Student: What is the target?

Tutor: It is an aminomethyltransferase folate-binding domain-containing protein from a Geodermatophilaceae bacterium, possibly just one domain of it.

Student: Here is the target sequence: MPSLVDSSSLAKVLVRASPDLGDSMGVHFGLSTRDPSGALVVGYGYGEWLVLASPDSAGDVVHRFEGRPYDGLRSVIDVTHGYAVLRLTGTDAAELLSRLCPIDLSDEVTPTGAVFRSVVGGLSVGVIRDDEAGEPSYLLVVDRSYGQSLSDMLGDAGGEFALAYVRPPLPGM

And here is the starting minibinder: PPTRKVEATFLAPDNPEPQTVVVEGELDEETGYIDVEFNVDGDPDRPVRIIFNPEKGKISPPQTENANVDPESVRLV

This is the structural model for those sequences.
Amino acid sequence: MPSLVDSSSLAKVLVRASPDLGDSMGVHFGLSTRDPSGALVVGYGYGEWLVLASPDSAGDVVHRFEGRPYDGLRSVIDVTHGYAVLRLTGTDAAELLSRLCPIDLSDEVTPTGAVFRSVVGGLSVGVIRDDEAGEPSYLLVVDRSYGQSLSDMLGDAGGEFALAYVRPPLPGM
Amino acid sequence: PPTRKVEATFLAPDNPEPQTVVVEGELDEETGYIDVEFNVDGDPDRPVRIIFNPEKGKISPPQTENANVDPESVRLV
Repeated sequence: MPSLVDSSSLAKVLVRASPDLGDSMGVHFGLSTRDPSGALVVGYGYGEWLVLASPDSAGDVVHRFEGRPYDGLRSVIDVTHGYAVLRLTGTDAAELLSRLCPIDLSDEVTPTGAVFRSVVGGLSVGVIRDDEAGEPSYLLVVDRSYGQSLSDMLGDAGGEFALAYVRPPLPGM
Repeated sequence: PPTRKVEATFLAPDNPEPQTVVVEGELDEETGYIDVEFNVDGDPDRPVRIIFNPEKGKISPPQTENANVDPESVRLV
């Protein structure tokens, strides 16, 4: 039984720099990995990284990334409140998501750690495969204003899979 | 290796008009997948590569800054 969790409380920090910062981080466009603090560092585009971390830790993340040795210009911005994040987990998660997404979600093409941006149900969504305990798991990043629409579309498509919902977090909590 | 003609539509960052290409992709007979590769404006420094599954109408993520490929435009011709 797949599950859908509203993870919008995650701290979200957007880093822009030259692509060679990715060499020092070991993270390039299309890949994601955990750093030593446990934050998920996501290669979100050329010269663009999204860092997802524990709720209320955005300031720590900004401080850490502004303090990294780097000889070029860089932008490190807390974007926590600009985006909603949903986590879809389960052995059937790829099949459910494939009903709404034109990207091939097979393990061969999109293994854990894979990152891409695509339409999902007509919405522009950042998709990050980040498996949990050996189960397929996807973080779905979308403009904050579309979070409920994405949740509703996943709920509608998930009916045949007996999708388990997690209640949305209360604003300000 | 056998090939198939594949049509795809994309946007390049420096051109607001969609562009359409028809290219020969290499067919992997074991999987049925087609490996499609082309260069934006014929520029070898601007490659785009996608893996196309014609049976399901799905593509690999085109993880490149050179083009935003419309995944639903990709088809056999």

Where do they meet?

Tutor: The site includes the target's loop from Cys101 to Asp104, with Phe116 and Tyr46 nearby. The binder's fifth strand lies along that loop, hydrogen bonding backbone to backbone. All structures and binding effects here are computed, not measured in a laboratory.

Student: The first design puts lysine in place of both Gly57, in that binder strand, and Asn66, in a loop. What happens?

Tutor: It is predicted to improve binding and becomes the baseline. Position 57 still only grazes target Pro102, and 66 has no steady partner. Binder Glu65 gains a hydrogen bond to target Tyr46, so the benefit may be indirect.

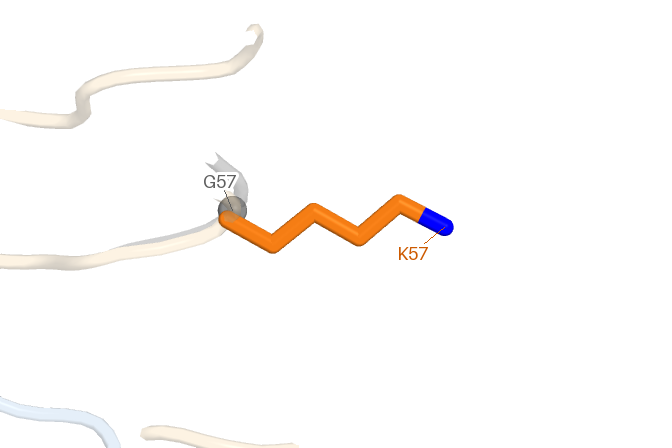
Lysine in place of Gly57, with the old side chain gray and the new orange; target residues, blue in other close-ups, are too distant to draw. These views use one predicted model apiece and draw its polar contacts as dashes; the text goes by what most predictions agree on, which may be fewer bonds.

Student: What about lysine in place of Asn53, in the fourth strand, and tyrosine in place of loop residue Pro61?

Tutor: That comes out far behind in the prediction, with no reliable pose. Asn53 hardly reaches target Asp104, but Pro61 nestles against target Ile103, Thr110 and Phe116. Tyrosine may be too bulky there, though either edit could be responsible.

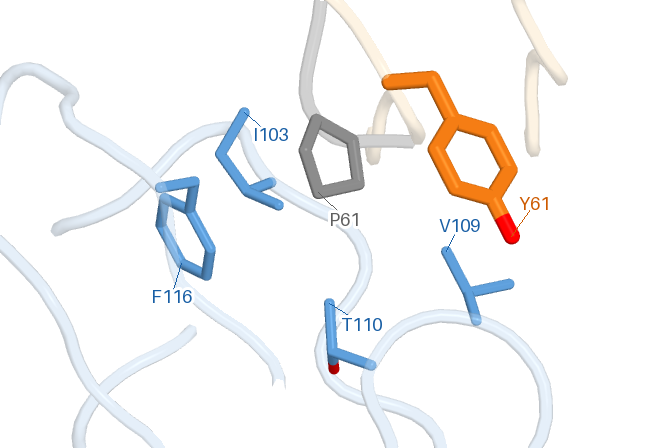
Tyrosine in place of Pro61, overlaid on the earlier pose, with target Ile103, Thr110 and Phe116.

Student: And isoleucine in place of Tyr33, in the third strand, with serine in place of Lys58?

Tutor: These are predicted to be very damaging, leaving the placement uncertain. In the baseline, Tyr33 hydrogen bonds to target Asp104, and Lys58 to the backbone of target Ser98 and Cys101. Isoleucine lacks the hydroxyl, and serine probably lacks the reach.

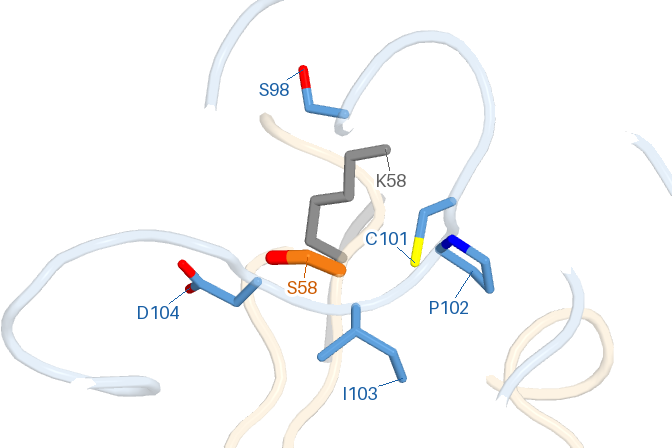
Serine in place of Lys58, overlaid on the earlier pose, with target Ser98, Cys101 and Asp104.

Student: Suppose phenylalanine goes in place of Ile59, and leucine in place of Glu72, in the sixth strand.

Tutor: That design is superior by the score and is carried forward. Phe59 keeps the backbone bonds to target Pro102 and Asp104 and adds packing against Pro102 and Ile103. Position 72 moves from target Pro102 to Val119, a natural hydrophobic partner for leucine. The whole pose shifts too, bringing binder Asp70 against target Arg117, so credit is hard to assign.

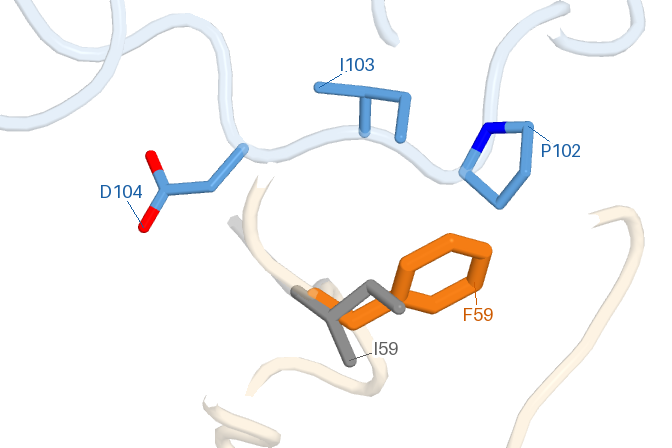
Phenylalanine in place of Ile59, with target Pro102, Ile103 and Asp104.

Student: Next come methionine in place of Leu11, in the first strand, arginine in place of Lys58, and isoleucine in place of Phe59.

Tutor: Together they are predicted to be advantageous, giving a new baseline. Met11 rests on target Val119, whereas leucine only brushed Ser124. Arg58 keeps lysine's bonds to the target backbone, and its several hydrogen bond donors suit carbonyl oxygens. Ile59 retains phenylalanine's contacts, so the ring seems unnecessary. Binder Lys56 also gains a salt bridge with target Asp104.

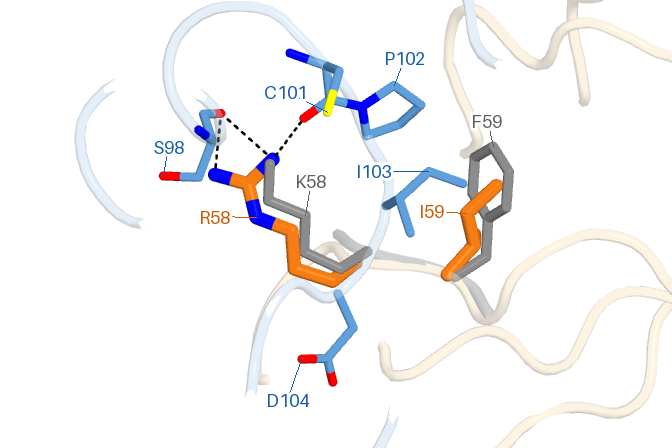
Arginine in place of Lys58 and isoleucine in place of Phe59, with target Ser98 and Cys101 through Asp104.

Student: How about isoleucine in place of Lys57, valine in place of Ile59, and glutamate in place of Asp70?

Tutor: They are predicted to impair binding severely, and no dependable pose emerges. Valine could thin the packing on target Pro102 and Ile103. Longer glutamate could disturb Asp70's salt bridge with target Arg117 and hydrogen bond to Ser124. Without a pose, these remain guesses.

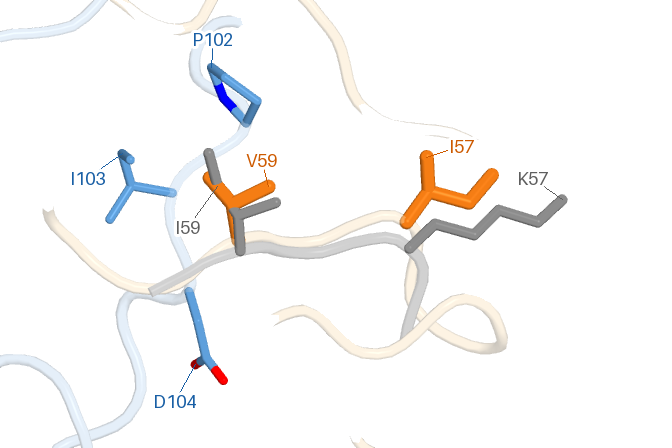
Valine in place of Ile59 and isoleucine in place of Lys57, overlaid on the earlier pose, with target Pro102 through Asp104.

Student: What of serine in place of Ile59 and leucine in place of Asp70?

Tutor: The pair is inferior by the score. Ser59 keeps the backbone bonds but loses the packing on target Pro102 and Ile103. Leu70 lies against the target's strand at Arg117 through Val119, and against Ser124, but gives up aspartate's polar bonds. Either loss may matter.

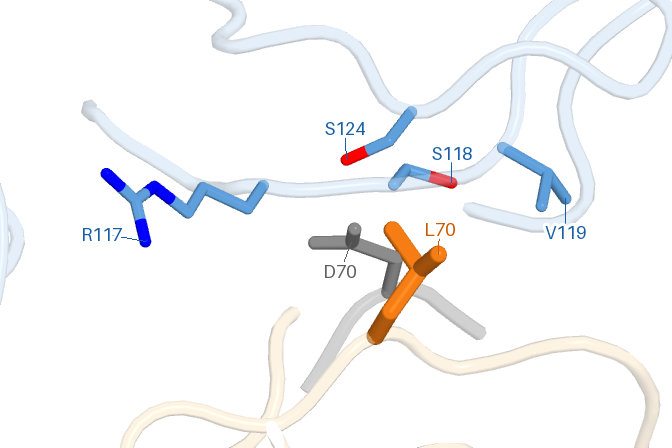
Leucine in place of Asp70, with target Arg117, Ser118, Val119 and Ser124.

Student: And serine in place of Met11, with glutamine in place of Asp70?

Tutor: This comes out behind in the prediction. Little Ser11 loses touch with target Val119. Gln70 still hydrogen bonds to target Ser124 but, being neutral, cannot form the salt bridge with Arg117. The bridge from binder Lys56 disappears as well.

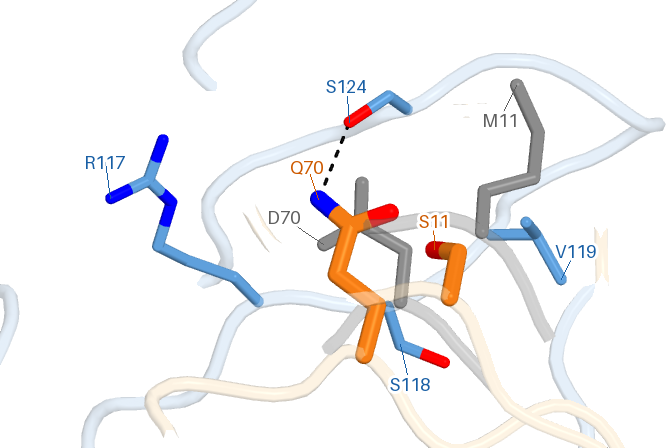
Glutamine in place of Asp70 and serine in place of Met11, with target Arg117, Val119 and Ser124.

Student: What does asparagine in place of Lys66 do, alongside valine in place of Leu72?

Tutor: Both are predicted to be tolerated, with little change, so the baseline stays. Asn66 only skims target Tyr46, which Lys66 leans on, while Val72 still meets target Val119. A smaller hydrophobic side chain apparently suffices at 72.

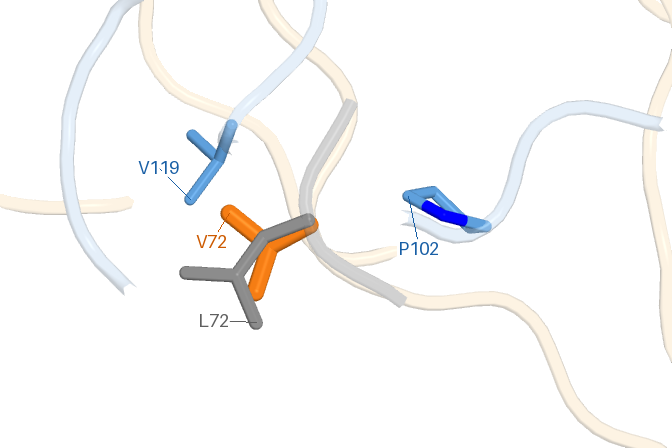
Valine in place of Leu72, with target Pro102 and Val119.

Student: Now take leucine in place of Arg58, and alanine in place of both Ile59 and Pro61.

Tutor: That is far inferior by the score and cannot be placed with confidence. Leucine's side chain cannot hydrogen bond to the backbone of target Ser98 and Cys101, and the alanines offer less surface to target Ile103 and its neighbors. Several anchors probably weaken at once.

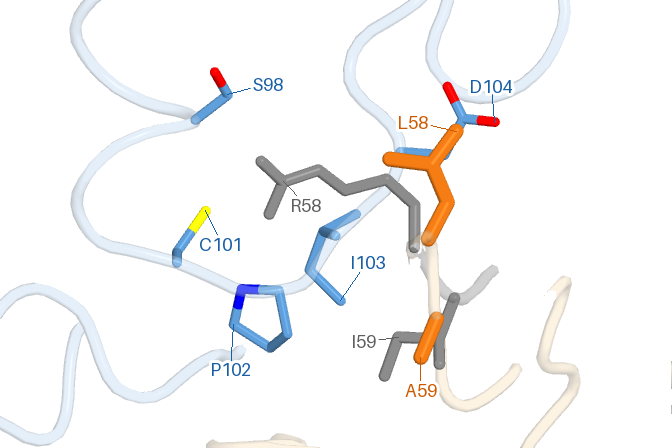
Leucine in place of Arg58 and alanine in place of Ile59, overlaid on the earlier pose, with target Ser98 and Cys101 through Asp104.

Student: What about leucine in place of Met11, serine in place of loop residue Asn15, and glycine in place of Lys57?

Tutor: The prediction comes out about level, and the edits are not kept. Leucine covers target Val119 as methionine does. Position 15 has no steady contact either way, and 57 stays marginal to target Pro102, suggesting that lysine contributes little there.

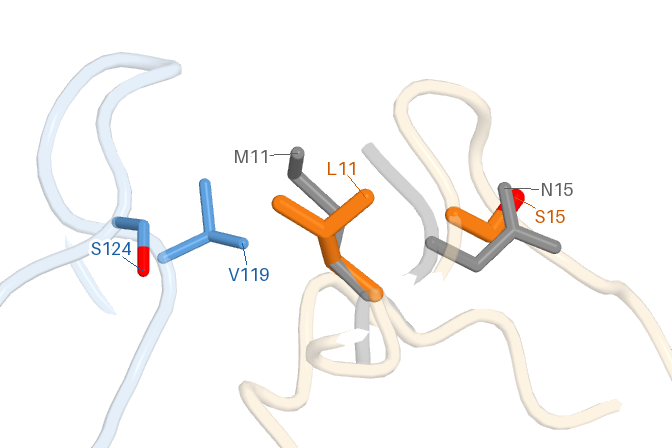
Leucine in place of Met11 and serine in place of Asn15, with target Val119 and Ser124.

Student: Then lysine in place of Arg58, phenylalanine in place of Lys66, and leucine in place of Pro71?

Tutor: These are predicted to impair binding greatly. Lys58 keeps the bonds to the target backbone, and Phe66 still meets target Tyr46. Leu71, however, loses proline's packing and backbone bonds to target Ser118 and Val119, and binder Asp70 loses its salt bridge. I suspect proline's rigid ring sets the shape of this stretch.

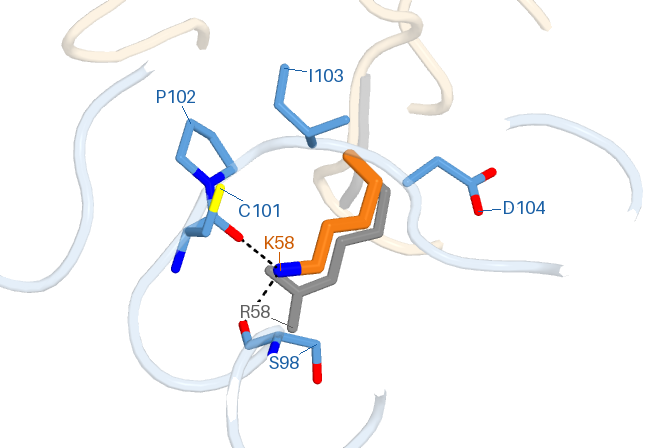
Lysine in place of Arg58, with target Ser98, Cys101, Pro102 and Asp104.

Student: How does phenylalanine in place of Asp70 fare, with alanine in place of Leu72?

Tutor: It comes out ahead in the prediction and becomes the baseline. Phe70 gives up aspartate's polar bonds but spreads over target Arg117, Ser118, Ser124 and now Val125. A broad ring can lie along arginine's side chain, which may repay the lost salt bridge. Ala72 still reaches target Val119, and its own share is unclear.

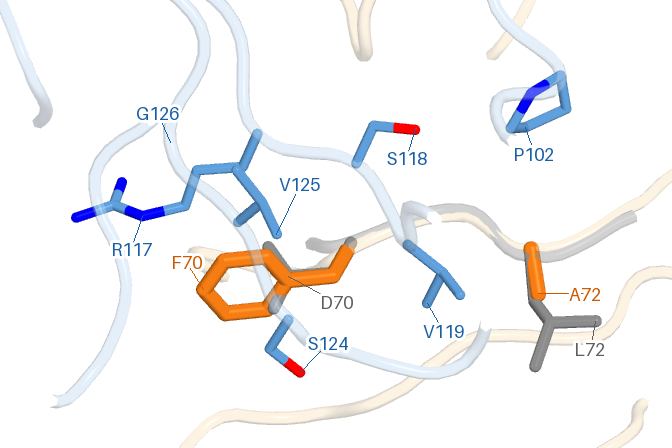
Phenylalanine in place of Asp70 and alanine in place of Leu72, with target Arg117, Val119, Ser124 and Val125.

Student: And glutamine in place of Glu65, threonine in place of Phe70, and valine in place of Pro71?

Tutor: The combination is predicted to be highly damaging. Gln65 loses glutamate's packing on target Phe29 and Tyr46. Thr70 hydrogen bonds to target Ser124 but no longer covers Arg117 or Val125, and Val71 loses the backbone bond to target Val119. This end of the interface appears to loosen.

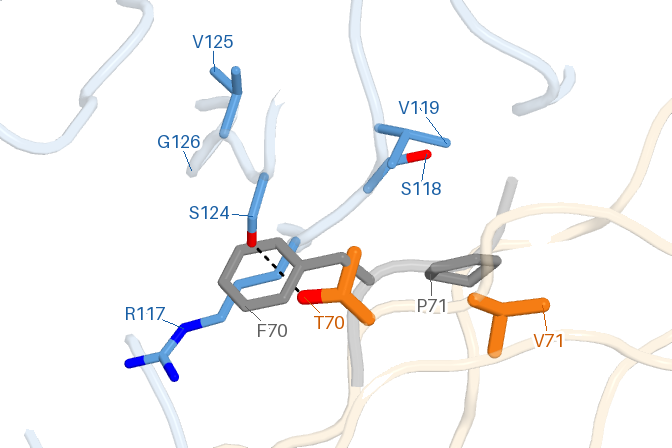
Threonine in place of Phe70 and valine in place of Pro71, with target Arg117 through Val119, Ser124 and Val125.

Student: What about glutamine in place of Arg58, valine in place of Glu65, and tyrosine in place of Pro71?

Tutor: That falls far behind in the prediction. Gln58, shorter and uncharged, loses the bonds to target Ser98 and Cys101. Val65 leaves target Phe29 and scarcely meets Tyr46. Tyr71 touches target Val119 but without the backbone bond. Any of these could contribute.

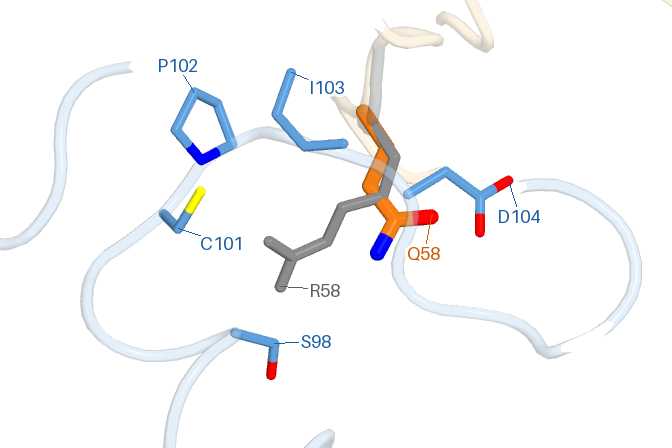
Glutamine in place of Arg58, with target Ser98, Cys101 and Asp104.

Student: Consider isoleucine in place of loop residue Pro62 and valine in place of Phe70.

Tutor: It is inferior by the score. Position 62 stays on the fringe near target Phe29. Val70 keeps target Arg117 and Ser118 but misses Ser124 and Val125, suggesting that hydrophobicity without breadth is not enough, though replacing the proline could also matter.

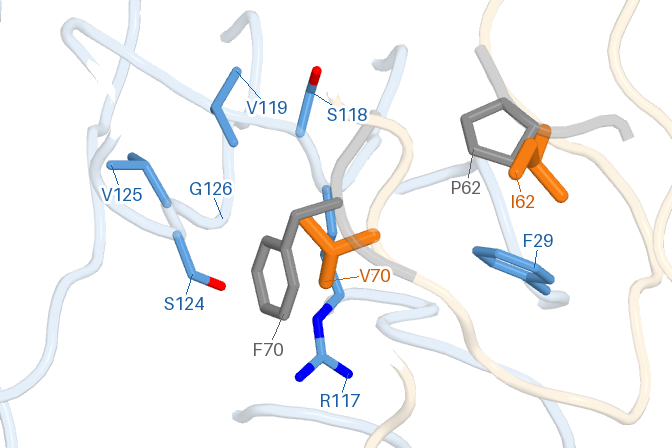
Valine in place of Phe70 and isoleucine in place of Pro62, with target Phe29, Arg117, Ser124 and Val125.

Student: And glycine in place of Met11, with aspartate in place of Ile59?

Tutor: They are predicted to impair binding sharply, with no trustworthy pose. Glycine has no side chain to offer target Val119. Aspartate would put a charge against nonpolar target Pro102 and Ile103, near acidic Asp104, which is probably unfavorable.

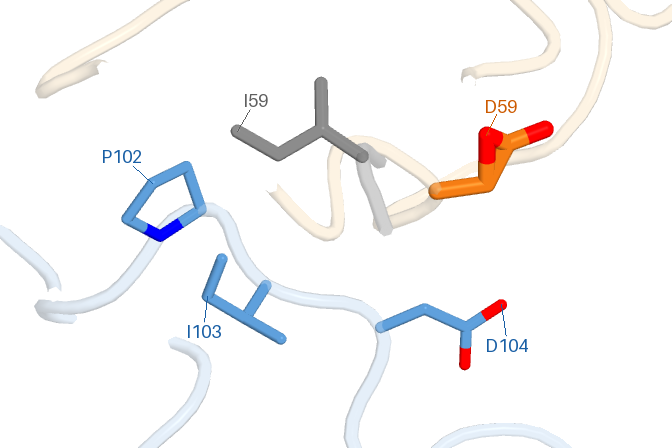
Aspartate in place of Ile59, overlaid on the earlier pose, with target Pro102, Ile103 and Asp104.

Student: Which design is best overall?

Tutor: The one that introduces Phe70 and Ala72, also carrying Met11, Lys57, Arg58 and Lys66. It is far superior to the start by the score, with a confidently predicted interface: PPTRKVEATFMAPDNPEPQTVVVEGELDEETGYIDVEFNVDGDPDRPVRIIFNPEKKRISPPQTEKANVFPASVRLV

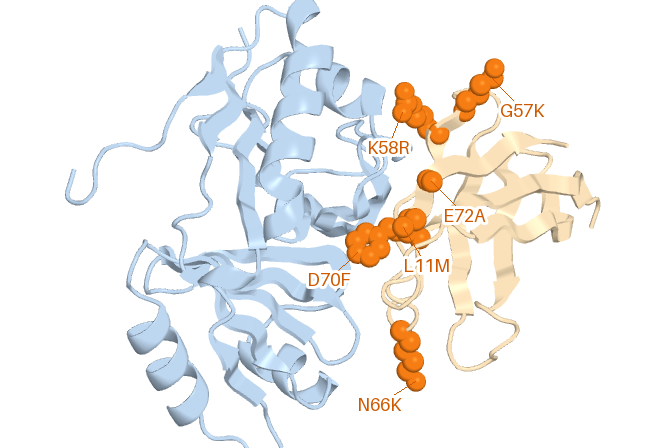
The final complex, with the target pale blue, the binder pale orange, and side chains that differ from the start as orange spheres.

Student: So what does this target want from a binder?

Tutor: Edits come in groups, so single positions are inferences. Along the target's Cys101 to Asp104 loop, the predictions favor arginine or lysine at binder position 58, reaching the backbone, and isoleucine or phenylalanine at 59. They favor keeping Pro61 against target Phe116, and Glu65 against target Phe29 and Tyr46.

On the target's strands, they favor phenylalanine at 70, with aspartate workable, and proline at 71. Target Val119 suits methionine or leucine at 11 and a hydrophobic residue at 72, where alanine is enough. The predictions argue against short or uncharged residues at 58, small or acidic ones at 59, stripping the side chain at 11, and replacing Pro61 or Pro71.